# A minibinder against a putative pyridoxamine 5'-phosphate oxidase domain

Target, a putative pyridoxamine 5'-phosphate oxidase domain-containing protein from an Anaerolineaceae bacterium: MSQSLSNSSIQDSLKYINVETYRRSGDGVQTPVWFVSSGGVYFILTRGDSGKVKRLHHNQAMKVAPCKMDGEVIGDWFEAEGTFVESEESVKAIKGLFDEKYGPLSRITNLFSRLQRKKRVFIKVTPKKL

Starting binder, 88 residues: SDEFLKLLEGKSEESKKIIREIKELSEKMGFDDAQMVVMKKLMNKDLEGLDDDEFYEKVYDALVEHKKDPNSKKELEEYKKKYDKENE

Structure prediction before any mutation:
């Protein structure tokens, strides 16, 4: 029986995915984010002090769906797990993928990251196969 | 902060002035809101090939346009209301 991989593959031409992460209560919080895809997984970029980072430290479970910039979901949700990208080598490689995909727009996120003096983190989003 | 000072290093005096103004406006709005406004207003613009002065000016103009435009302000508040749970 094939895995339920149908529609866990989000087209790279899309700019946003909505990610749902969970409070300790189990309540879901949905936020739209930029993403890149590579090797059957996705990577997202967020501030290190964001609520989704806090929630993923507690609970790696997440749901993912393609969306518009405002978070309006435009495809099917699928389950995934979020883990943090730690090595400097990986961070540099993934940042390169974001710079390539988002081009001049990545200058905006780079600027605001530097203005805030806030660290950004990359989260590896691994679709669940079961 | 060291990262902000590094951002200013090597920039023209015009760019430094604009960057400081962007920072001030963004602090008043909230940096997340400011970033969202800039992204929304510039996502469909041709940003290819802009030098630093041109780029920072476009970011600044987007923030100023937002402050002057009740529709832009309303759109942001509607969006925030929908997703205001992020930091809980």
């Amino acid at each position: 029986m094939s895995q339920s991989l149908s529609n866990s593959s989000i087209q790279d031409s899309l700019k946003y995915i909505n990610v749902e992460t969970y409070r300790r209560s189990g309540d879901g919080v949905q936020t739209p984010v930029w993403f890149v895809s590579s090797g059957g997984v996705y990577f997202i970029l967020t501030r290190g002090d964001s609520g989704k980072v806090k929630r993923l430290h507690h609970n790696q479970a997440m749901k993912v769906a393609p969306c518009k910039m405002d978070g309006e979901v435009i495809g099917d949700w699928f389950e995934a797990e979020g883990t943090f990208v730690e090595s400097e080598e990986s961070v540099k490689a993934i940042k390169g993928l974001f710079d390539e995909k988002y081009g001049p727009l990545s200058r905006i996120t780079n600027l605001f990251s530097r203005l805030q003096r806030k660290k950004r983190v990359f989260i590896k989003v691994t679709p669940k196969k079961l | 902060s060291d990262e902000f000072l590094k951002l200013l290093e090597g920039k023209s005096e015009e760019s430094k002035k604009i960057i400081r103004e962007i920072k001030e406006l963004s602090e008043k709005m909230g940096f997340d809101d400011a970033q969202m406004v800039v992204m929304k207003k510039l996502m469909n613009k041709d940003l290819e090939g802009l030098d630093d002065d041109e780029f920072y000016e476009k970011v600044y103009d987007a923030l100023v346009e937002h402050k002057k435009d009740p529709n832009s302000k309303k759109e942001l508040e509607e969006y925030k209301k929908k997703y205001d749970k992020e930091n809980e």

The site includes a hydrophobic helical face of the target (Ile108, Leu111, Phe112, Leu115), bordered by Arg107 and Arg114. Binder helices 1 to 4 gather around it, while helix 5 and the tail reach a more polar region near target Arg23, Arg55 and Asp70. Every structure and effect described here is computed, and none is measured. Each variant carries binder substitutions and is compared with the current lead, initially the starting design.

## The helical face and the polar flank

S26M+F31N+Q35H alters three positions facing the target helix: Ser26 grazes target Phe112, Phe31 packs against Leu115 and Gln116, and Gln35 rests on Phe112. Upon substitution, the complex is predicted to form about as readily. Met26 reaches target Phe112 and Leu115, perhaps covering for Asn31, which keeps only Gln116. His35 adds target Thr109 and a hydrogen bond to Arg120.

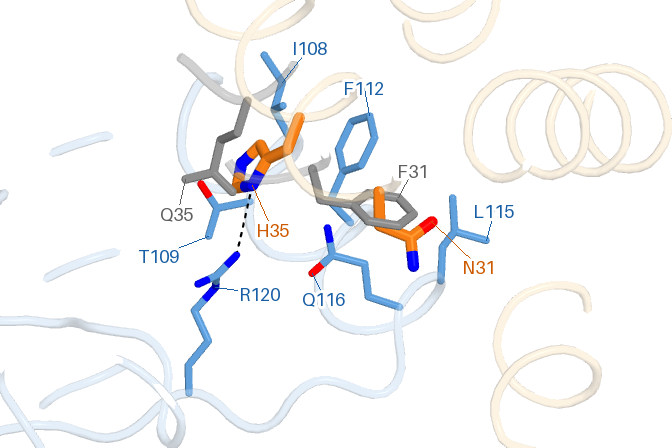
Q35H and F31N near target Phe112, Leu115 and Gln116, with old side chains gray, new ones orange and target residues blue. Only one of the repeated predictions is pictured each time, with dashes for its possible hydrogen bonds; only those that persist from model to model count as bonds in the text.

Q35E+Y83H+K85V changes Gln35 again, along with Tyr83, which lies against target Pro32, Asp70 and Gly71, and Lys85, whose backbone bonds to target Arg23. It is expected to make the binder neither tighter nor looser. Glu35 gains a salt bridge to target Arg120, His83 retains only Asp70, and Val85 has no lasting contact, so gains and losses may cancel.

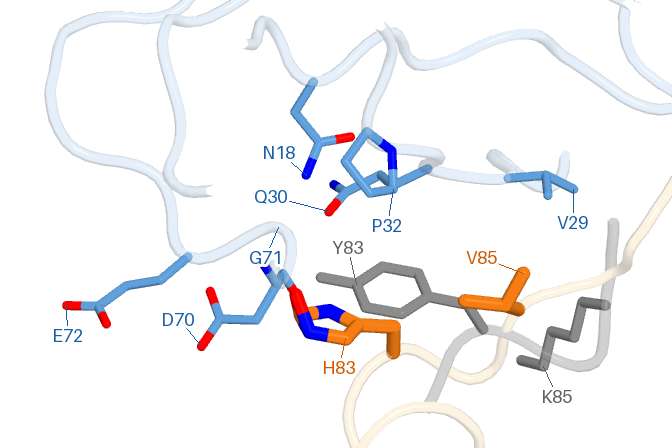
Y83H and K85V near target Pro32, Asp70 and Gly71.

E3Q neutralizes Glu3 in helix 1, the salt-bridge partner of target Arg114. The predicted outcome for binding is no change. Gln3 only brushes target Ser113 and Arg114, suggesting that the ion pair contributes little.

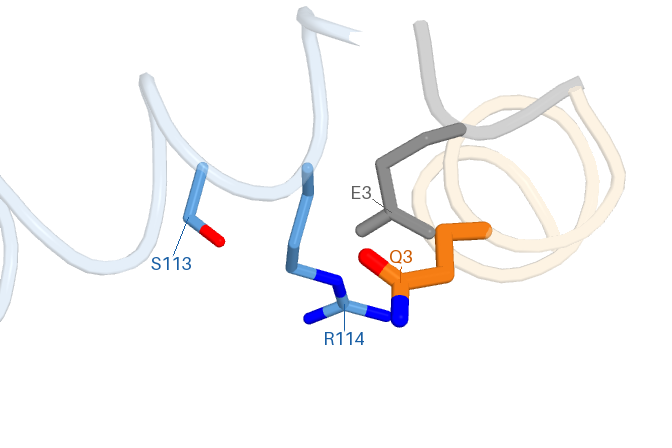
E3Q beside target Ser113 and Arg114.

E3Q+S26R+E86W adds to that substitution changes at Ser26 and at Glu86, which pairs with target Lys52 and Arg55. The binder is expected to remain about equally potent at binding. The pose shifts: Arg26 lies on target Phe112 and Leu115, and Trp86 meets Tyr16, Pro32, Val33 and Trp34. New packing may offset the lost salt bridges.

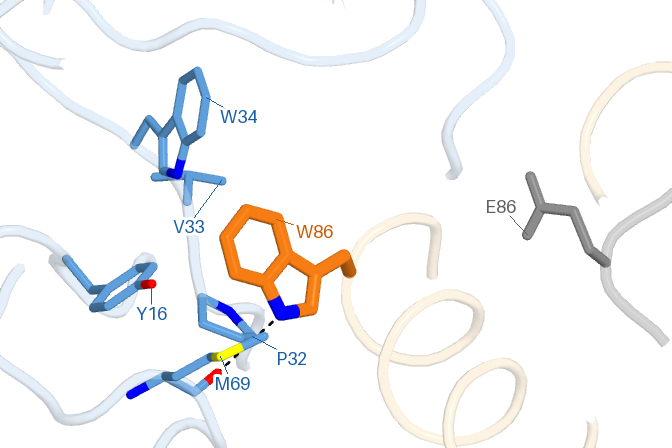
E86W near target Tyr16, Pro32 and Trp34, with the old binder overlaid on the new pose.

K6E reverses the charge of Lys6, which skims target Arg114. Taken alone, this variant is predicted to bind about as tightly as the current lead. Glu6 likewise only skims the arginine, apparently too loosely to profit from its opposite charge. The starting design remains the current lead.

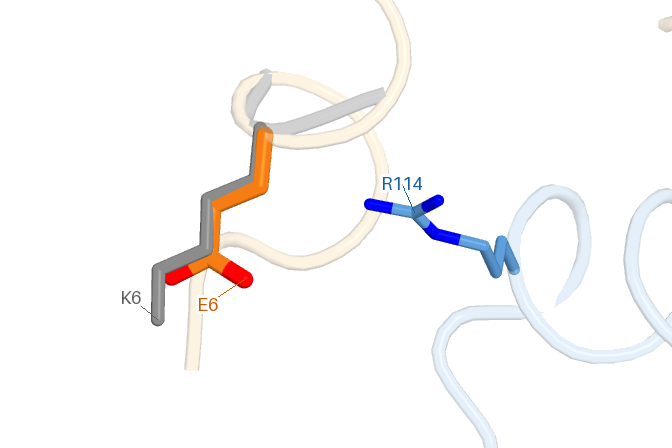
K6E beside target Arg114, with the old binder overlaid on the new pose.

## Binder helices 3 and 4 and their surroundings

Y56W enlarges Tyr56 in helix 4, which sits on target Leu111. Modelled against the target, the variant shows a gain in affinity and becomes the current lead. Trp56 keeps the same partner, and its broader ring plausibly covers the leucine better. Binder Phe31 and Met39 also pick up target Phe112 and Leu105, respectively, although binder Val59 loses contacts.

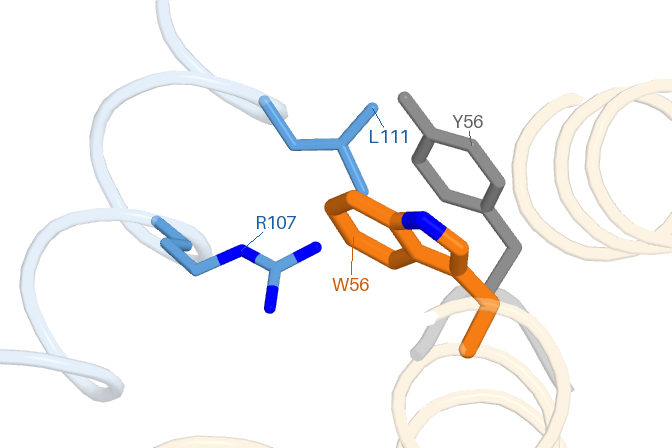
Y56W beside target Arg107 and Leu111.

F31K+A34M+W56I+E88Q replaces Phe31 and Ala34, both on target Phe112, the new Trp56 on target Leu111, and Glu88, now paired with target Lys54. With these substitutions, the complex is predicted to form far less readily. Lys31 gives up aromatic packing and approaches the like charge of target Lys118. Met34 adds bulk against Phe112, Ile56 offers Leu111 less surface, and Gln88 loses the salt bridge. Any of these could contribute.

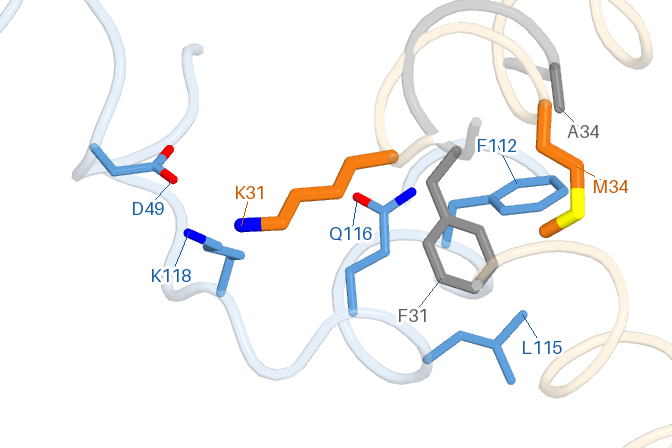
F31K and A34M near target Phe112, Leu115 and Lys118.

K6E is tested on the Trp56 lead, where Lys6 still skims target Arg114. It is expected to leave binding neither tighter nor looser. Glu6 again makes only marginal contact, consistent with a position indifferent to charge.

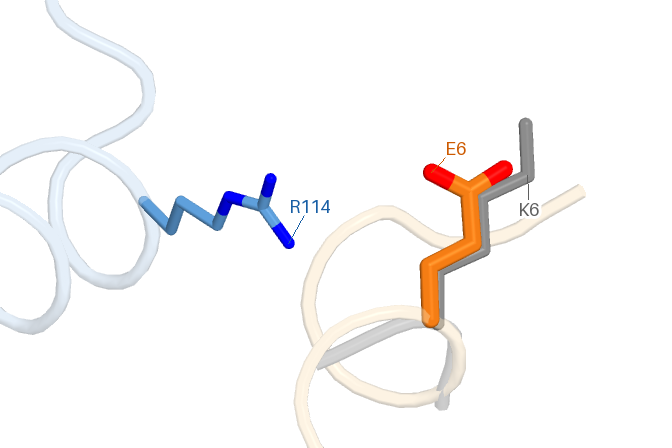
K6E and target Arg114, with the old binder overlaid on the new pose.

D33Y+Q35M+N44D+E57Q combines a change at Gln35, on target Phe112, with three at positions lacking steady target contact. The predicted outcome is an improvement, and all four are carried forward. Met35 spans target Thr109 and Phe112, while the other three still make no lasting contact. A flexible, nonpolar side chain should suit this surface, but Met35 is not tested alone, and His35 earlier reached both residues without a net gain.

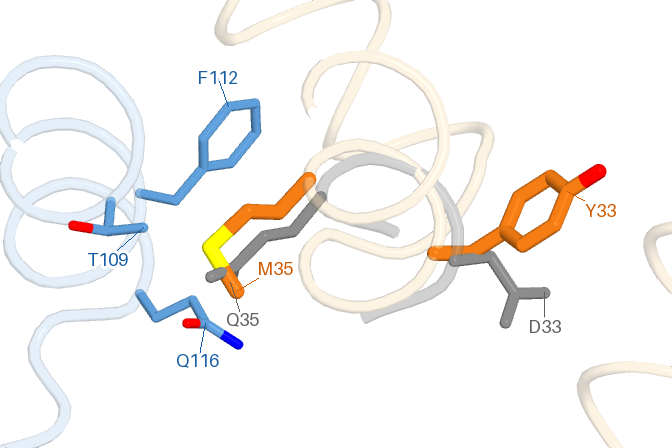
Q35M and D33Y near target Thr109, Phe112 and Gln116.

A34Y+M35W+K82R enlarges Ala34 and Met35, both against target Phe112, and replaces Lys82, which grazes target Asp70. It is predicted to render the binder far less potent at binding. Trp35 retains target Thr109 and Phe112, but Tyr34 and Arg82 hold no steady contact. Crowding in helix 3 is plausible, since both variants that enlarge Ala34 fare much worse, though neither isolates it.

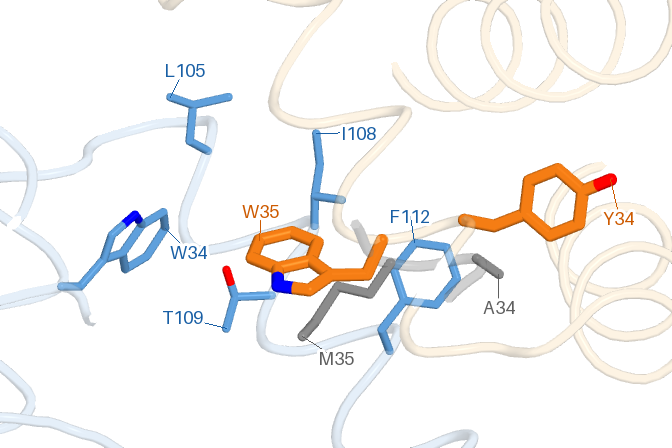
M35W and A34Y near target Ile108, Thr109 and Phe112.

## Outlying positions, helix 3 and the adjoining loop

N71L replaces Asn71 in helix 5, which has no steady target contact. Taken alone, this variant is predicted to bind less tightly than the current lead. Leu71 is also clear of the target, yet binder Lys40, Lys85 and Asn87 lose their contacts with target Met69, Arg23 and Gly51. Local contacts do not explain this; helix 5 may be positioned differently.

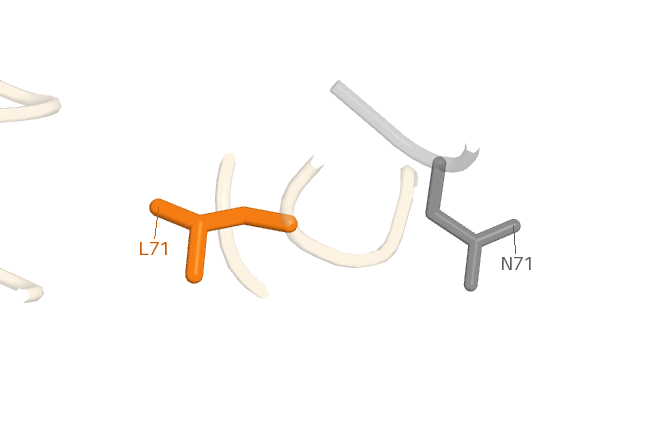
N71L, with the old binder overlaid on the new pose and no target residue close enough to draw.

E14K reverses the charge of Glu14 in helix 2, away from the interface. The modelled variant shows no change in affinity. Lys14 is also out of contact, which probably explains the tolerance.

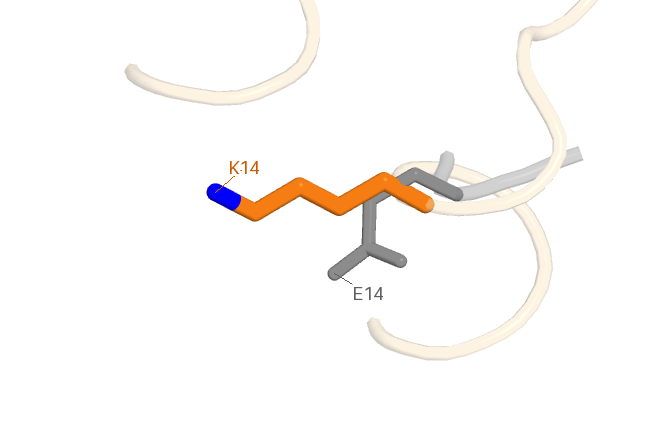
E14K, with no target residue close enough to draw.

M39G+E48N+E86D+N87Q removes the side chain of Met39, which nestles among target Trp34, Leu105, Ile108 and Thr109. It also alters Glu48 on target Pro104, Glu86 on target Val29, Thr31 and Arg55, and Asn87 on target Gly51. The complex is then predicted to form less readily. Asn48 and Gln87 keep their partners, and Asp86 gains salt bridges to target Lys52 and Arg55. Gly39 loses all steady contact and may weaken its helix, making it the likeliest cause.

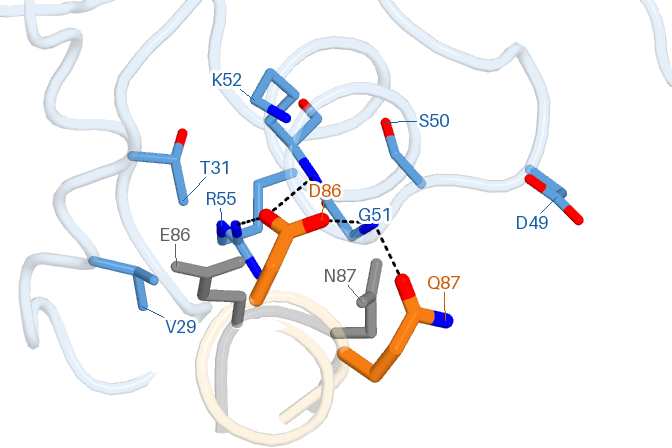
E86D and N87Q near target Gly51, Lys52 and Arg55.

F31Y adds a hydroxyl to Phe31, which lies across target Phe112, Leu115 and Gln116. As modelled, it makes the binder neither tighter nor looser. Tyr31 preserves these contacts, so either ring appears to fit.

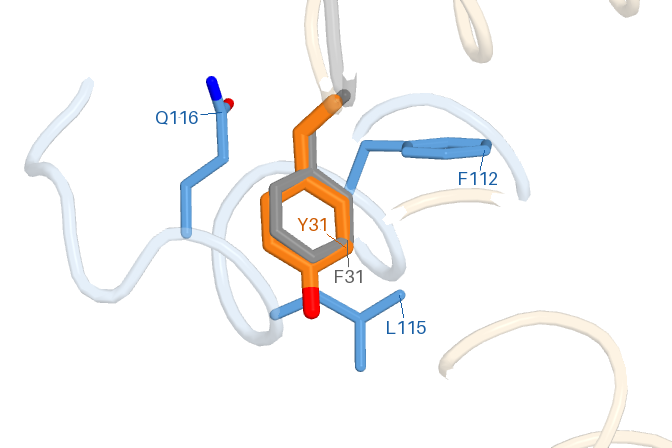
F31Y against target Phe112, Leu115 and Gln116.

K6I+M39Q+L47T changes Lys6 near target Arg114, Met39 in its hydrophobic niche, and Leu47 on target Pro104. The predicted outcome is a large decline. No reliable binding arrangement emerges, so new contacts cannot be assigned. Polar groups at 39 and 47 would suit their nonpolar partners poorly, although the individual effects are unresolved.

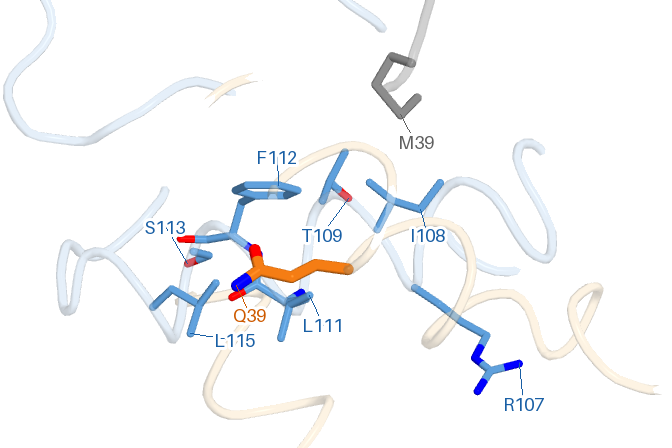
M39Q near target Ile108, Thr109 and Phe112, with the variant overlaid on the earlier design's pose.

M43Q+D51S+L76K replaces loop residue Met43, which touches target Met69, and Asp51 and Leu76, which have no steady target contact. It is predicted to render the binder more potent at binding, and becomes the current lead. None of the new side chains holds a target contact, but binder Asp44 now forms a salt bridge with target Lys15, and binder Ile22 reaches target Leu111. The benefit may be indirect and cannot be assigned to one substitution.

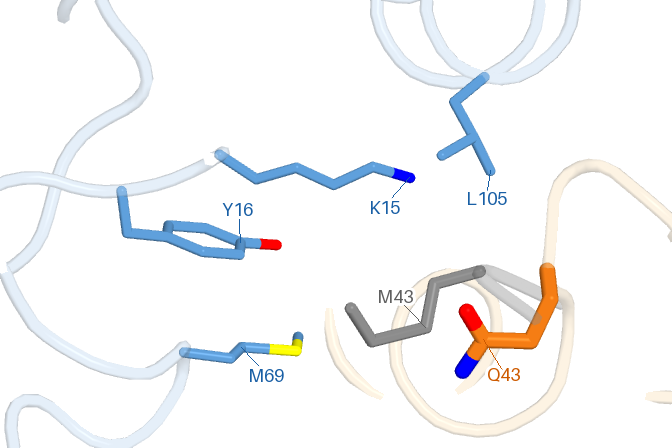
M43Q near target Lys15, Tyr16, Met69 and Leu105.

## The complete interface

The best design carries D33Y+Q35M+M43Q+N44D+D51S+Y56W+E57Q+L76K. It is predicted to bind far better than the starting design, with a confidently modelled interface.

Final binder: SDEFLKLLEGKSEESKKIIREIKELSEKMGFDYAMMVVMKKLQDKDLEGLSDDEFWQKVYDALVEHKKDPNSKKEKEEYKKKYDKENE

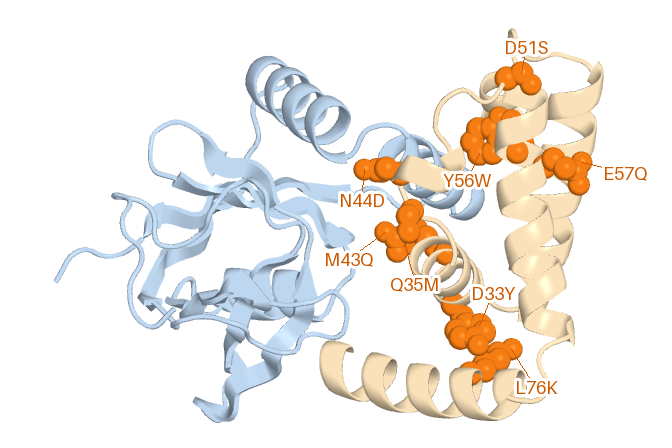
The final complex, with the target pale blue, the binder pale orange and side chains that differ from the start as orange spheres.

## What the target wants from a binder

The predictions favor close nonpolar coverage of the target helix from Pro104 to Leu115. Tryptophan at binder position 56, over target Leu111 and Arg107, is the only substitution shown to help on its own. Around target Phe112, the preferred arrangement is phenylalanine or tyrosine at binder position 31, a small residue at 34 and methionine at 35. Binder Met39 fills the niche by target Trp34, Leu105 and Ile108, while Val38, Leu47 and Phe55 extend the hydrophobic cover.

At the rim, binder Asp32, Asp44, Asp52 and Glu88 pair with target Arg47, Lys15, Arg107 and Arg23, respectively. Acidic side chains suit these partners, but an added salt bridge does not ensure a predicted gain, and charge at binder positions 3, 6 and 14 matters little.

The predictions argue against leucine at binder position 71. Less certainly, because these changes occur only in combination, they disfavor bulk at 34, lysine at 31, tryptophan at 35, isoleucine at 56, glycine or glutamine at 39, and threonine at 47.